# Minibinder variants against TusB

The starting design is a 90-residue helical minibinder, modelled with its second helix lying across sulfurtransferase complex subunit TusB from Gammaproteobacteria.

Target sequence: MILHTLNTAGISDSFRDCLRMAQAGDAILLLGDGVYNAIPGSETALALRDCEAKVMALDTDVAAAGLDQRLGPTLLVDMDGFVGLTEYYPRQMAWY

Starting binder sequence: SLHVSLERGEELVKEAEKVIKKKGPKSKEARRLKRIAAAFYFTALGTYVDMKDPELKKILKNNSAKVESFLPEMPKAYQESVRRLQKYLQ

Here is the predicted structure of the unmutated complex.
């Protein structure tokens, strides 16, 4: 079980590698510019919807991007939730 | 990017130190910032173990002592996981 943190926007090597590595039972947390990947209808959002990992976004980064209420069904977590995710998942991998 | 995410972790360490000086190390704000800084450090440390990025190693080593002082805010199993991975920085 791996917590993936995805920090970059758009189709990139990091994005493709994150989705390739993500398995059922993993989580992907969208951080920083990574929150743009979840905009409904985008190529990246379609790919995230199809992956087996649970996808979430950090609420303060969503707000900073001006995307409040624009990410559809994407689950939001706060900073305390982020800390909880790092406690729950035994391994963690950051994608930049 | 890697640079932006690592800056956030370092900024949180600095912010935690400021709040510790102002309000004490056991204040609610200080304890929360310690936990958040430890969580960013742990994600970076796990990434280093897998990728061995030299810039990431340097940042992790520069912050290890301060984050070690923050770890008591986390469950013991979390602390053990962090310390186990820190051995890769040797």
């Amino acid at each position: 079980m791996i917590l993936h943190t995805l920090n970059t926007a758009g189709i990139s090597d990091s994005f493709r590698d994150c989705l390739r590595m993500a398995q059922a039972g993993d989580a992907i947390l969208l951080l920083g510019d990574g929150v743009y990947n979840a905009i409904p209808g985008s190529e990246t959002a379609l790919a995230l919807r199809d992956c087996e990992a649970k996808v979430m976004a950090l609420d303060t980064d969503v707000a900073a991007a001006g995307l409040d209420q624009r990410l559809g069904p994407t689950l939001l977590v706060d900073m305390d939730g982020f800390v909880g995710l790092t406690e729950y998942y035994p391994r963690q991998m950051a994608w930049y | 990017s890697l640079h932006v995410s690592l800056e956030r972790g370092e900024e949180l360490v600095k912010e935690a130190e400021k709040v510790i000086k102002k309000k004490g190390p056991k204040s609610k704000e200080a304890r929360r910032l310690k936990r958040i800084a430890a969580a960013f450090y742990f994600t970076a440390l796990g990434t280093y173990v897998d990728m061995k990025d030299p810039e990431l190693k340097k940042i992790l080593k520069n912050n290890s002592a301060k984050v070690e002082s923050f770890l008591p805010e986390m469950p013991k199993a979390y602390q053990e996981s962090v310390r186990r991975l820190q051995k890769y920085l040797q």

On helix 2, binder Ile36, Ala39 and Phe40 cover a largely hydrophobic patch formed by target Met79, Phe82, Val83 and Thr86. The following turns run beside the target strand from Arg91 to Trp95. The binder's N-terminal region reaches target Asn7, Asp61 and Tyr96, while helix 4 and the loop before it lie against target Glu87 and its neighbours.

All structures here are predictions, and every effect on binding is computed from them rather than measured. Each candidate is one edit to the binder, compared with the baseline, meaning the best design up to that point.

1. Tyr78→Asn is predicted to impair binding. In the baseline, this helix 4 tyrosine hydrogen-bonds to target Thr86 and rests against Thr86 and Glu87. With asparagine, the model cannot place the binder reliably. The shorter side chain probably cannot cover the surface that the ring does.

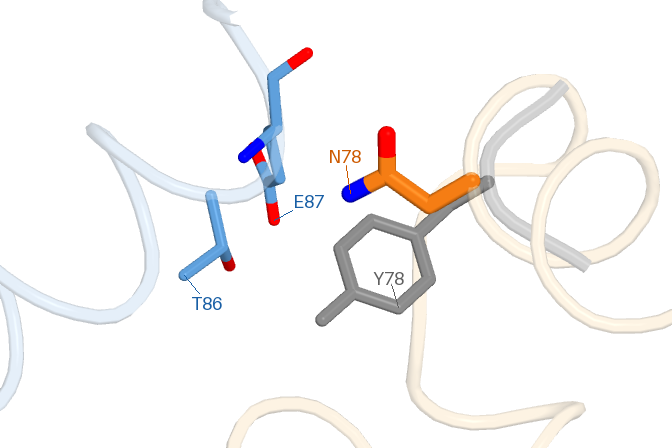
Tyr78→Asn laid onto the baseline pose near target Thr86 and Glu87, with the old side chain gray, the new one orange and target residues blue. In every panel, a dashed line is a polar contact in that particular model; the text goes by what most predictions agree on, which may be fewer bonds.

2. Arg8→Ile scores below the baseline. The arginine, on helix 1, forms a salt bridge with target Asp61, and the variant has no dependable docked position. Isoleucine offers neither charge nor reach, so losing that pairing is the likely cost.

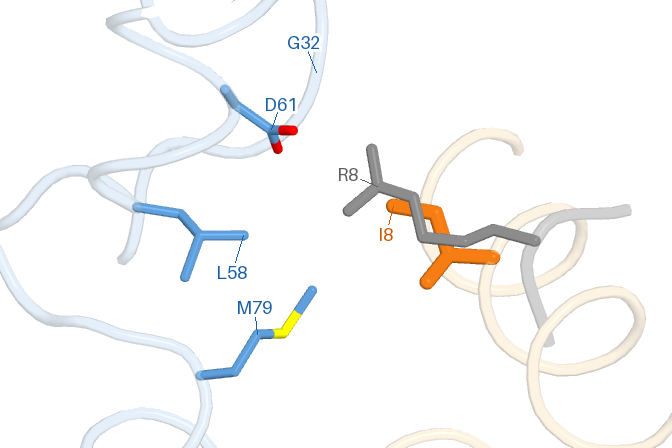
Arg8→Ile overlaid on the baseline pose, with target Gly32, Leu58, Asp61 and Met79.

3. Ala39→Arg gives a poorer predicted binder. The alanine's methyl group, on helix 2, fits against target Phe82, Val83 and Thr86. The variant's placement is uncertain, but a long, charged side chain would plausibly crowd this close, mostly nonpolar contact.

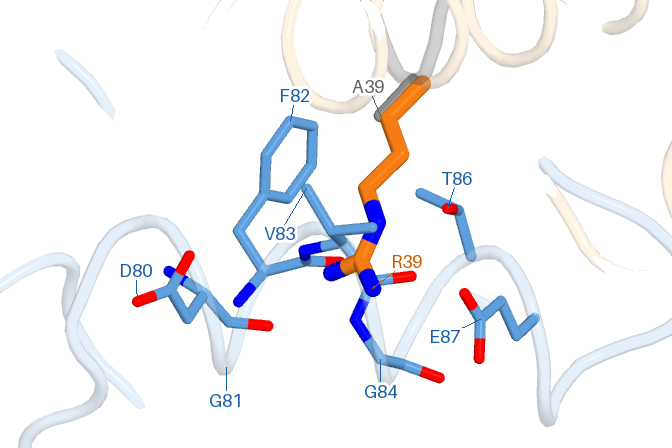
Ala39→Arg set on the baseline pose, with target residues including Phe82, Val83 and Thr86.

4. Tyr78→Glu ranks lower than the baseline. No trustworthy complex emerges to show what replaces the tyrosine's contacts with target Thr86 and Glu87. Like asparagine, glutamate lacks the ring, which may be the shared problem. Its negative charge could also be unwelcome beside Glu87.

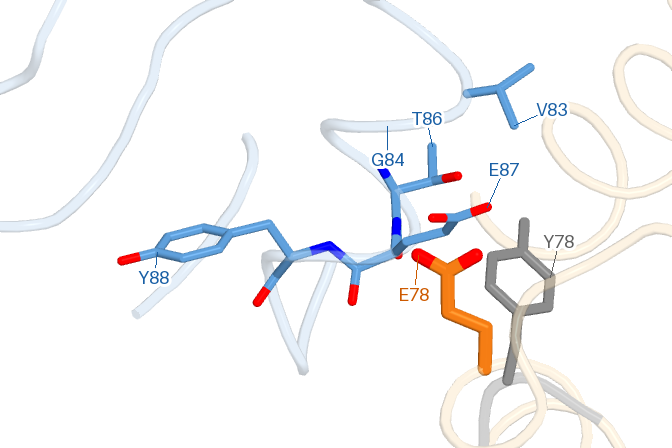
Tyr78→Glu superimposed on the baseline pose, near target Val83, Thr86, Glu87 and Tyr88.

5. With Phe40→Tyr, the design is less likely to bind, by the model. The helix 2 phenylalanine lies against target Met79 and Phe82, whereas the variant finds no convincing fit. Tyrosine adds only a hydroxyl, which suggests that this greasy site lacks either the room or a polar partner for it. The starting design remains the baseline.

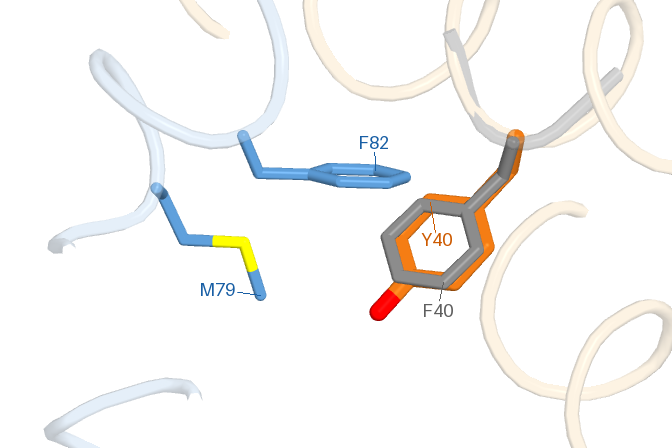
Phe40→Tyr laid onto the baseline pose, beside target Met79 and Phe82.

6. Gly46→Asn is predicted to improve binding greatly. The glycine, on helix 2, only grazes target Gln92, while asparagine settles against it. Elsewhere, binder Ser5 loses its packing with target Tyr96. The new side chain appears to fill a gap with a polar group suited to a glutamine neighbour, and replacing a flexible glycine may also steady the helix. This candidate becomes the baseline.

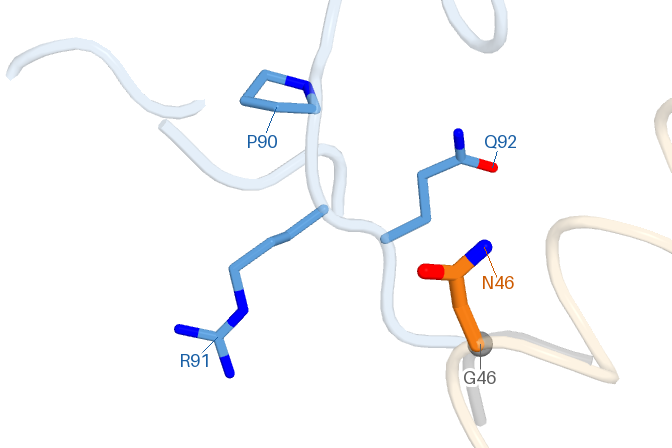
Gly46→Asn with target Pro90, Arg91 and Gln92.

7. Arg35→Met scores far below the new baseline. There, this helix 2 arginine makes a salt bridge with target Asp80. After the edit, the model is unsure where the binder sits. Methionine keeps much of the length but none of the charge, which points to the ionic pairing as the useful feature.

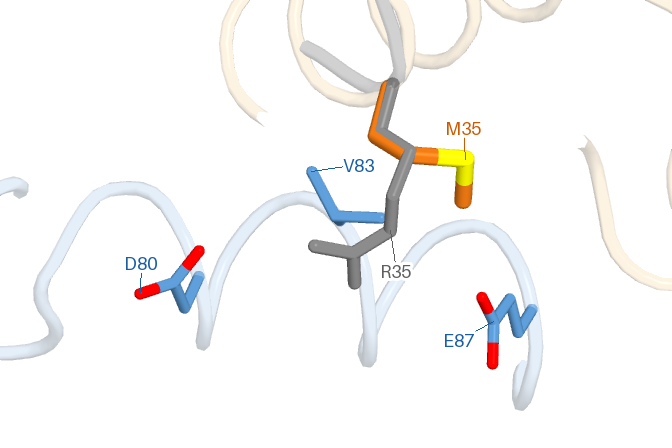
Arg35→Met overlaid on the baseline pose, with target Asp80, Val83 and Glu87.

8. Ile36→Leu makes a much poorer predicted binder. The isoleucine, on helix 2, touches target Met79, and the leucine variant cannot be docked with any certainty. Both residues are hydrophobic and equal in size, so the contacts do not explain so large a drop. The position of the side-chain branch may matter.

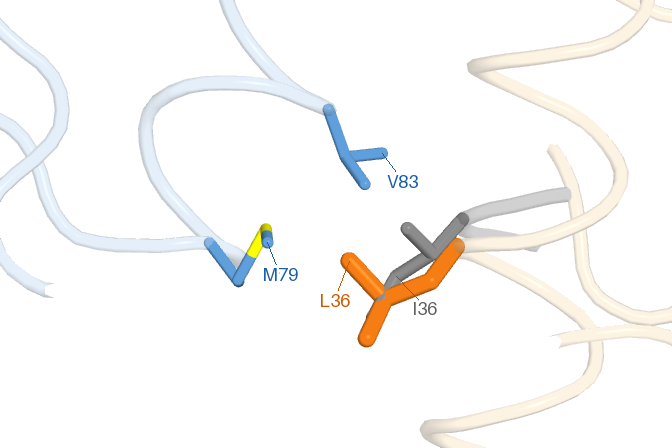
Ile36→Leu beside target Met79 and Val83.

9. Arg32→Glu ranks far lower. The helix 2 arginine forms a salt bridge with target Asp80, but glutamate keeps no consistent contact with the target. Binder Phe40 also comes away from target Met79, while binder Ser5 regains its packing with target Tyr96. The reversed charge probably repels Asp80 and may shift the helix on the hydrophobic patch.

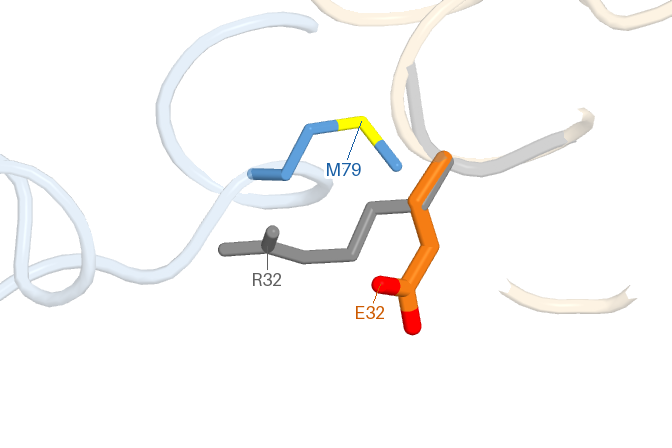
Arg32→Glu near target Met79, with the baseline binder laid onto the variant's pose.

10. Thr47→Lys is predicted to impair binding severely. From helix 2, the threonine hydrogen-bonds to the backbone of target Ala94. The lysine variant yields no reliable arrangement of the two chains. A short hydroxyl-bearing residue suits such a close approach to a strand, and lysine is probably too long to take its place.

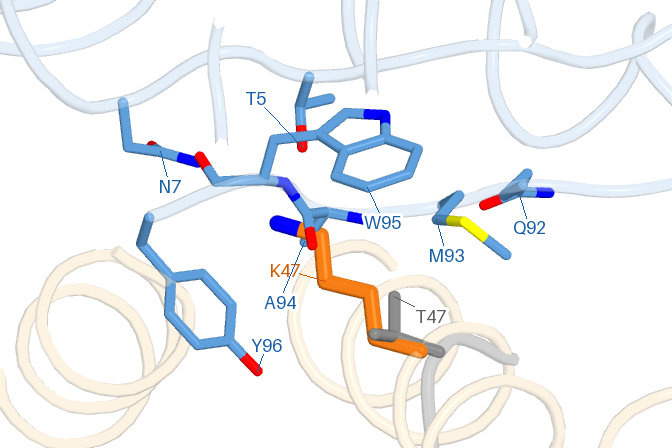
Thr47→Lys set on the baseline pose, with target Thr5, Asn7 and Gln92 through Tyr96.

11. Phe40→Val leaves the design far less likely to bind, by the model. The edit removes the ring that meets target Met79 and Phe82, and the binder's position becomes doubtful. Valine is nonpolar but presumably too short to span the gap. Taken with the tyrosine result, this suggests a need for both phenylalanine's size and its nonpolar tip.

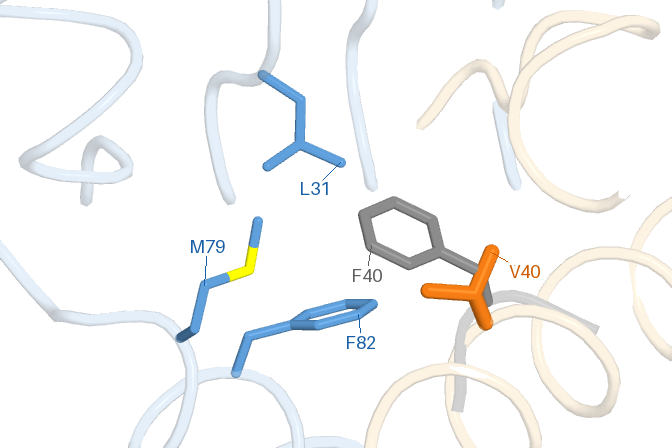
Phe40→Val superimposed on the baseline pose, with target Leu31, Met79 and Phe82.

12. Ser5→Gly scores far below the baseline. The serine, on helix 1, sits against target Asn7 and hydrogen-bonds to it. With glycine, the model settles on no clear binding mode. Losing the hydroxyl and loosening the helix could both contribute, and this edit does not separate the two.

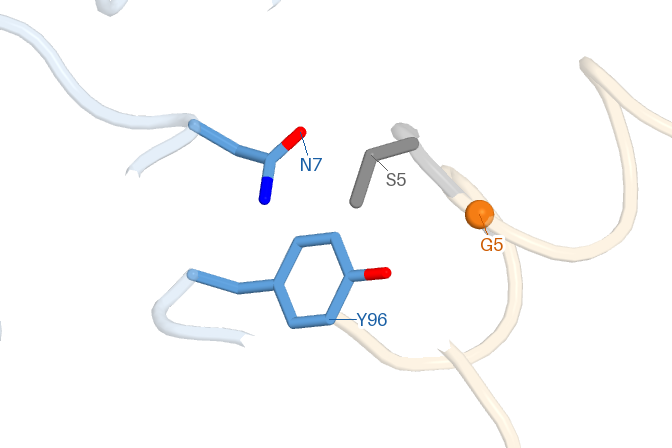
Ser5→Gly with target Asn7 and Tyr96.

13. Asp50→Glu ranks higher than the baseline. At this helix 2 position, either residue forms a salt bridge with target Arg91 and leans on Met93, so the contacts alone do not account for the gain. Glutamate's extra methylene may allow a more relaxed bridge, and it generally suits helices better than aspartate does. The edit joins Asn46 in the baseline.

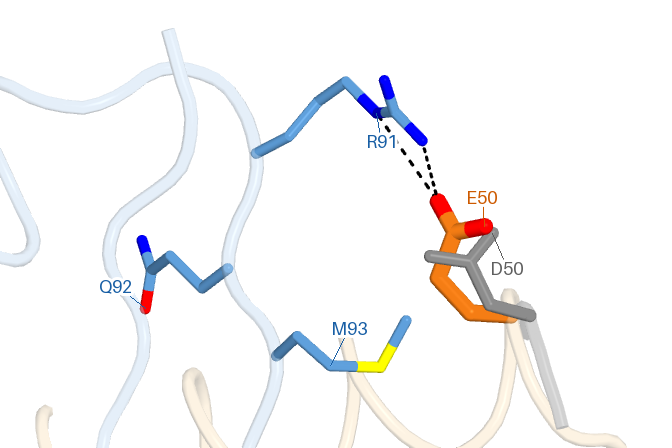
Asp50→Glu alongside target Arg91, Gln92 and Met93.

14. Thr43→Val produces a better predicted binder. The helix 2 threonine hydrogen-bonds to target Gln92, whereas valine nestles against target Phe82. The two side chains have nearly the same shape, with a methyl replacing the hydroxyl. Extending the hydrophobic contact therefore seems worth more here than the hydrogen bond. Val43 is carried forward with Asn46 and Glu50.

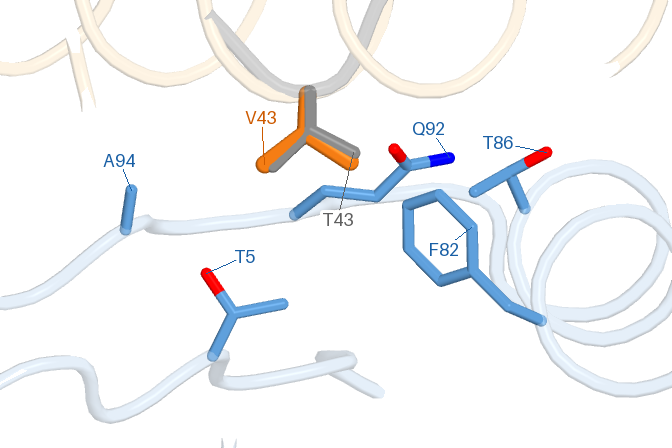
Thr43→Val among target Thr5, Phe82, Thr86, Gln92 and Ala94.

15. Leu2→Ile scores about level with the baseline. Both residues, in the binder's N-terminal loop, rest on target Tyr96. A loop near the chain end can probably adjust to either branching pattern. The baseline keeps leucine.

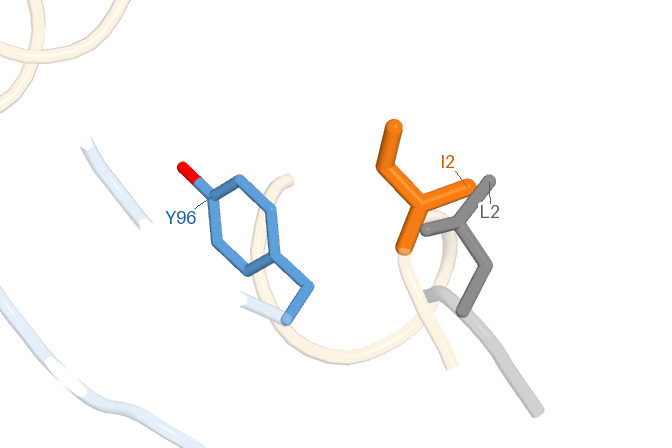
Leu2→Ile next to target Tyr96.

16. Tyr78→Arg ranks much lower. Arginine still lies along target Thr86 and Glu87, but its hydrogen bond goes to the backbone of Thr86. Binder Met74 loses touch with target Glu87, while target Gln92 gains packing from binder Val43 and a hydrogen bond from binder Asn46. These mixed changes do not clearly explain the drop, although all three replacements at position 78 are consistent with a preference for the aromatic ring.

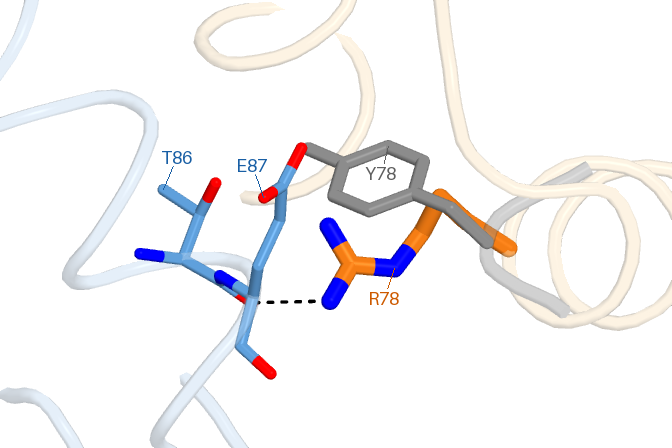
Tyr78→Arg with target Thr86 and Glu87.

17. Phe42→Trp is predicted to impair binding sharply. The helix 2 phenylalanine lies against target Gln92. Tryptophan keeps that contact, also touches target Thr86 and hydrogen-bonds to its backbone, so the contacts give no obvious reason for the result. One possibility is that the larger ring strains the fit near Thr86, which binder Ala39 and Tyr78 also approach. The edit is not kept.

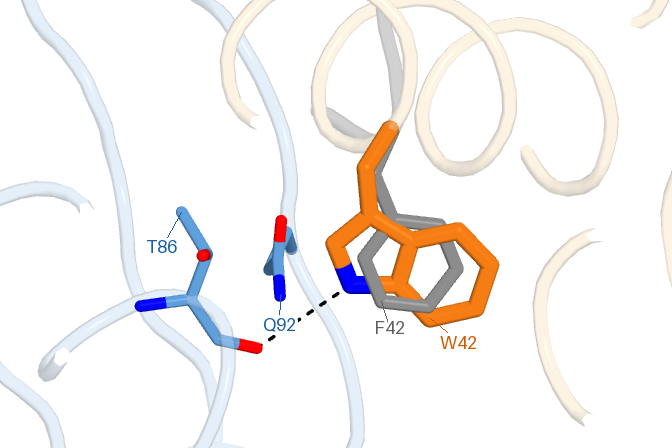
Phe42→Trp beside target Thr86 and Gln92.

The best design overall is candidate 14, which carries Thr43→Val, Gly46→Asn and Asp50→Glu. It ranks far higher than the starting design, and its interface is predicted with confidence.

Final binder sequence: SLHVSLERGEELVKEAEKVIKKKGPKSKEARRLKRIAAAFYFVALNTYVEMKDPELKKILKNNSAKVESFLPEMPKAYQESVRRLQKYLQ

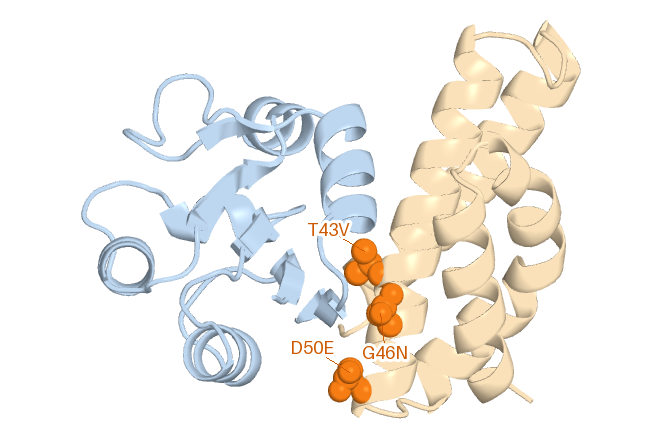
The whole final complex, with the target pale blue, the binder pale orange and the side chains that differ from the start as orange spheres.

Against TusB, the predictions favor a helix that fits closely over the hydrophobic patch around target Met79, Phe82 and Val83. On the binder, that means isoleucine at 36, a small residue such as alanine at 39, phenylalanine at 40 and valine at 43. Along the target strand, they favor binder Phe42 and Asn46 against target Gln92, and a short hydrogen-bonding residue, Thr47, at the backbone of target Ala94.

Around this core, the model prefers complementary charges: binder Arg8 for target Asp61, binder Arg32 and Arg35 for target Asp80, and glutamate over aspartate at binder position 50 for target Arg91. It also favors binder Tyr78 against target Thr86 and Glu87, and serine over glycine at binder position 5, although neither Ser5 nor Arg35 is among the final design's main contacts. Binder position 2 accepts leucine or isoleucine.

The predictions argue against removing or reversing the paired charges, placing long, charged side chains at binder positions 39 or 47, enlarging the ring at 42 and giving up the rings at 40 or 78. On the hydrophobic patch, even edits as conservative as Ile36→Leu and Phe40→Tyr are expected to weaken binding.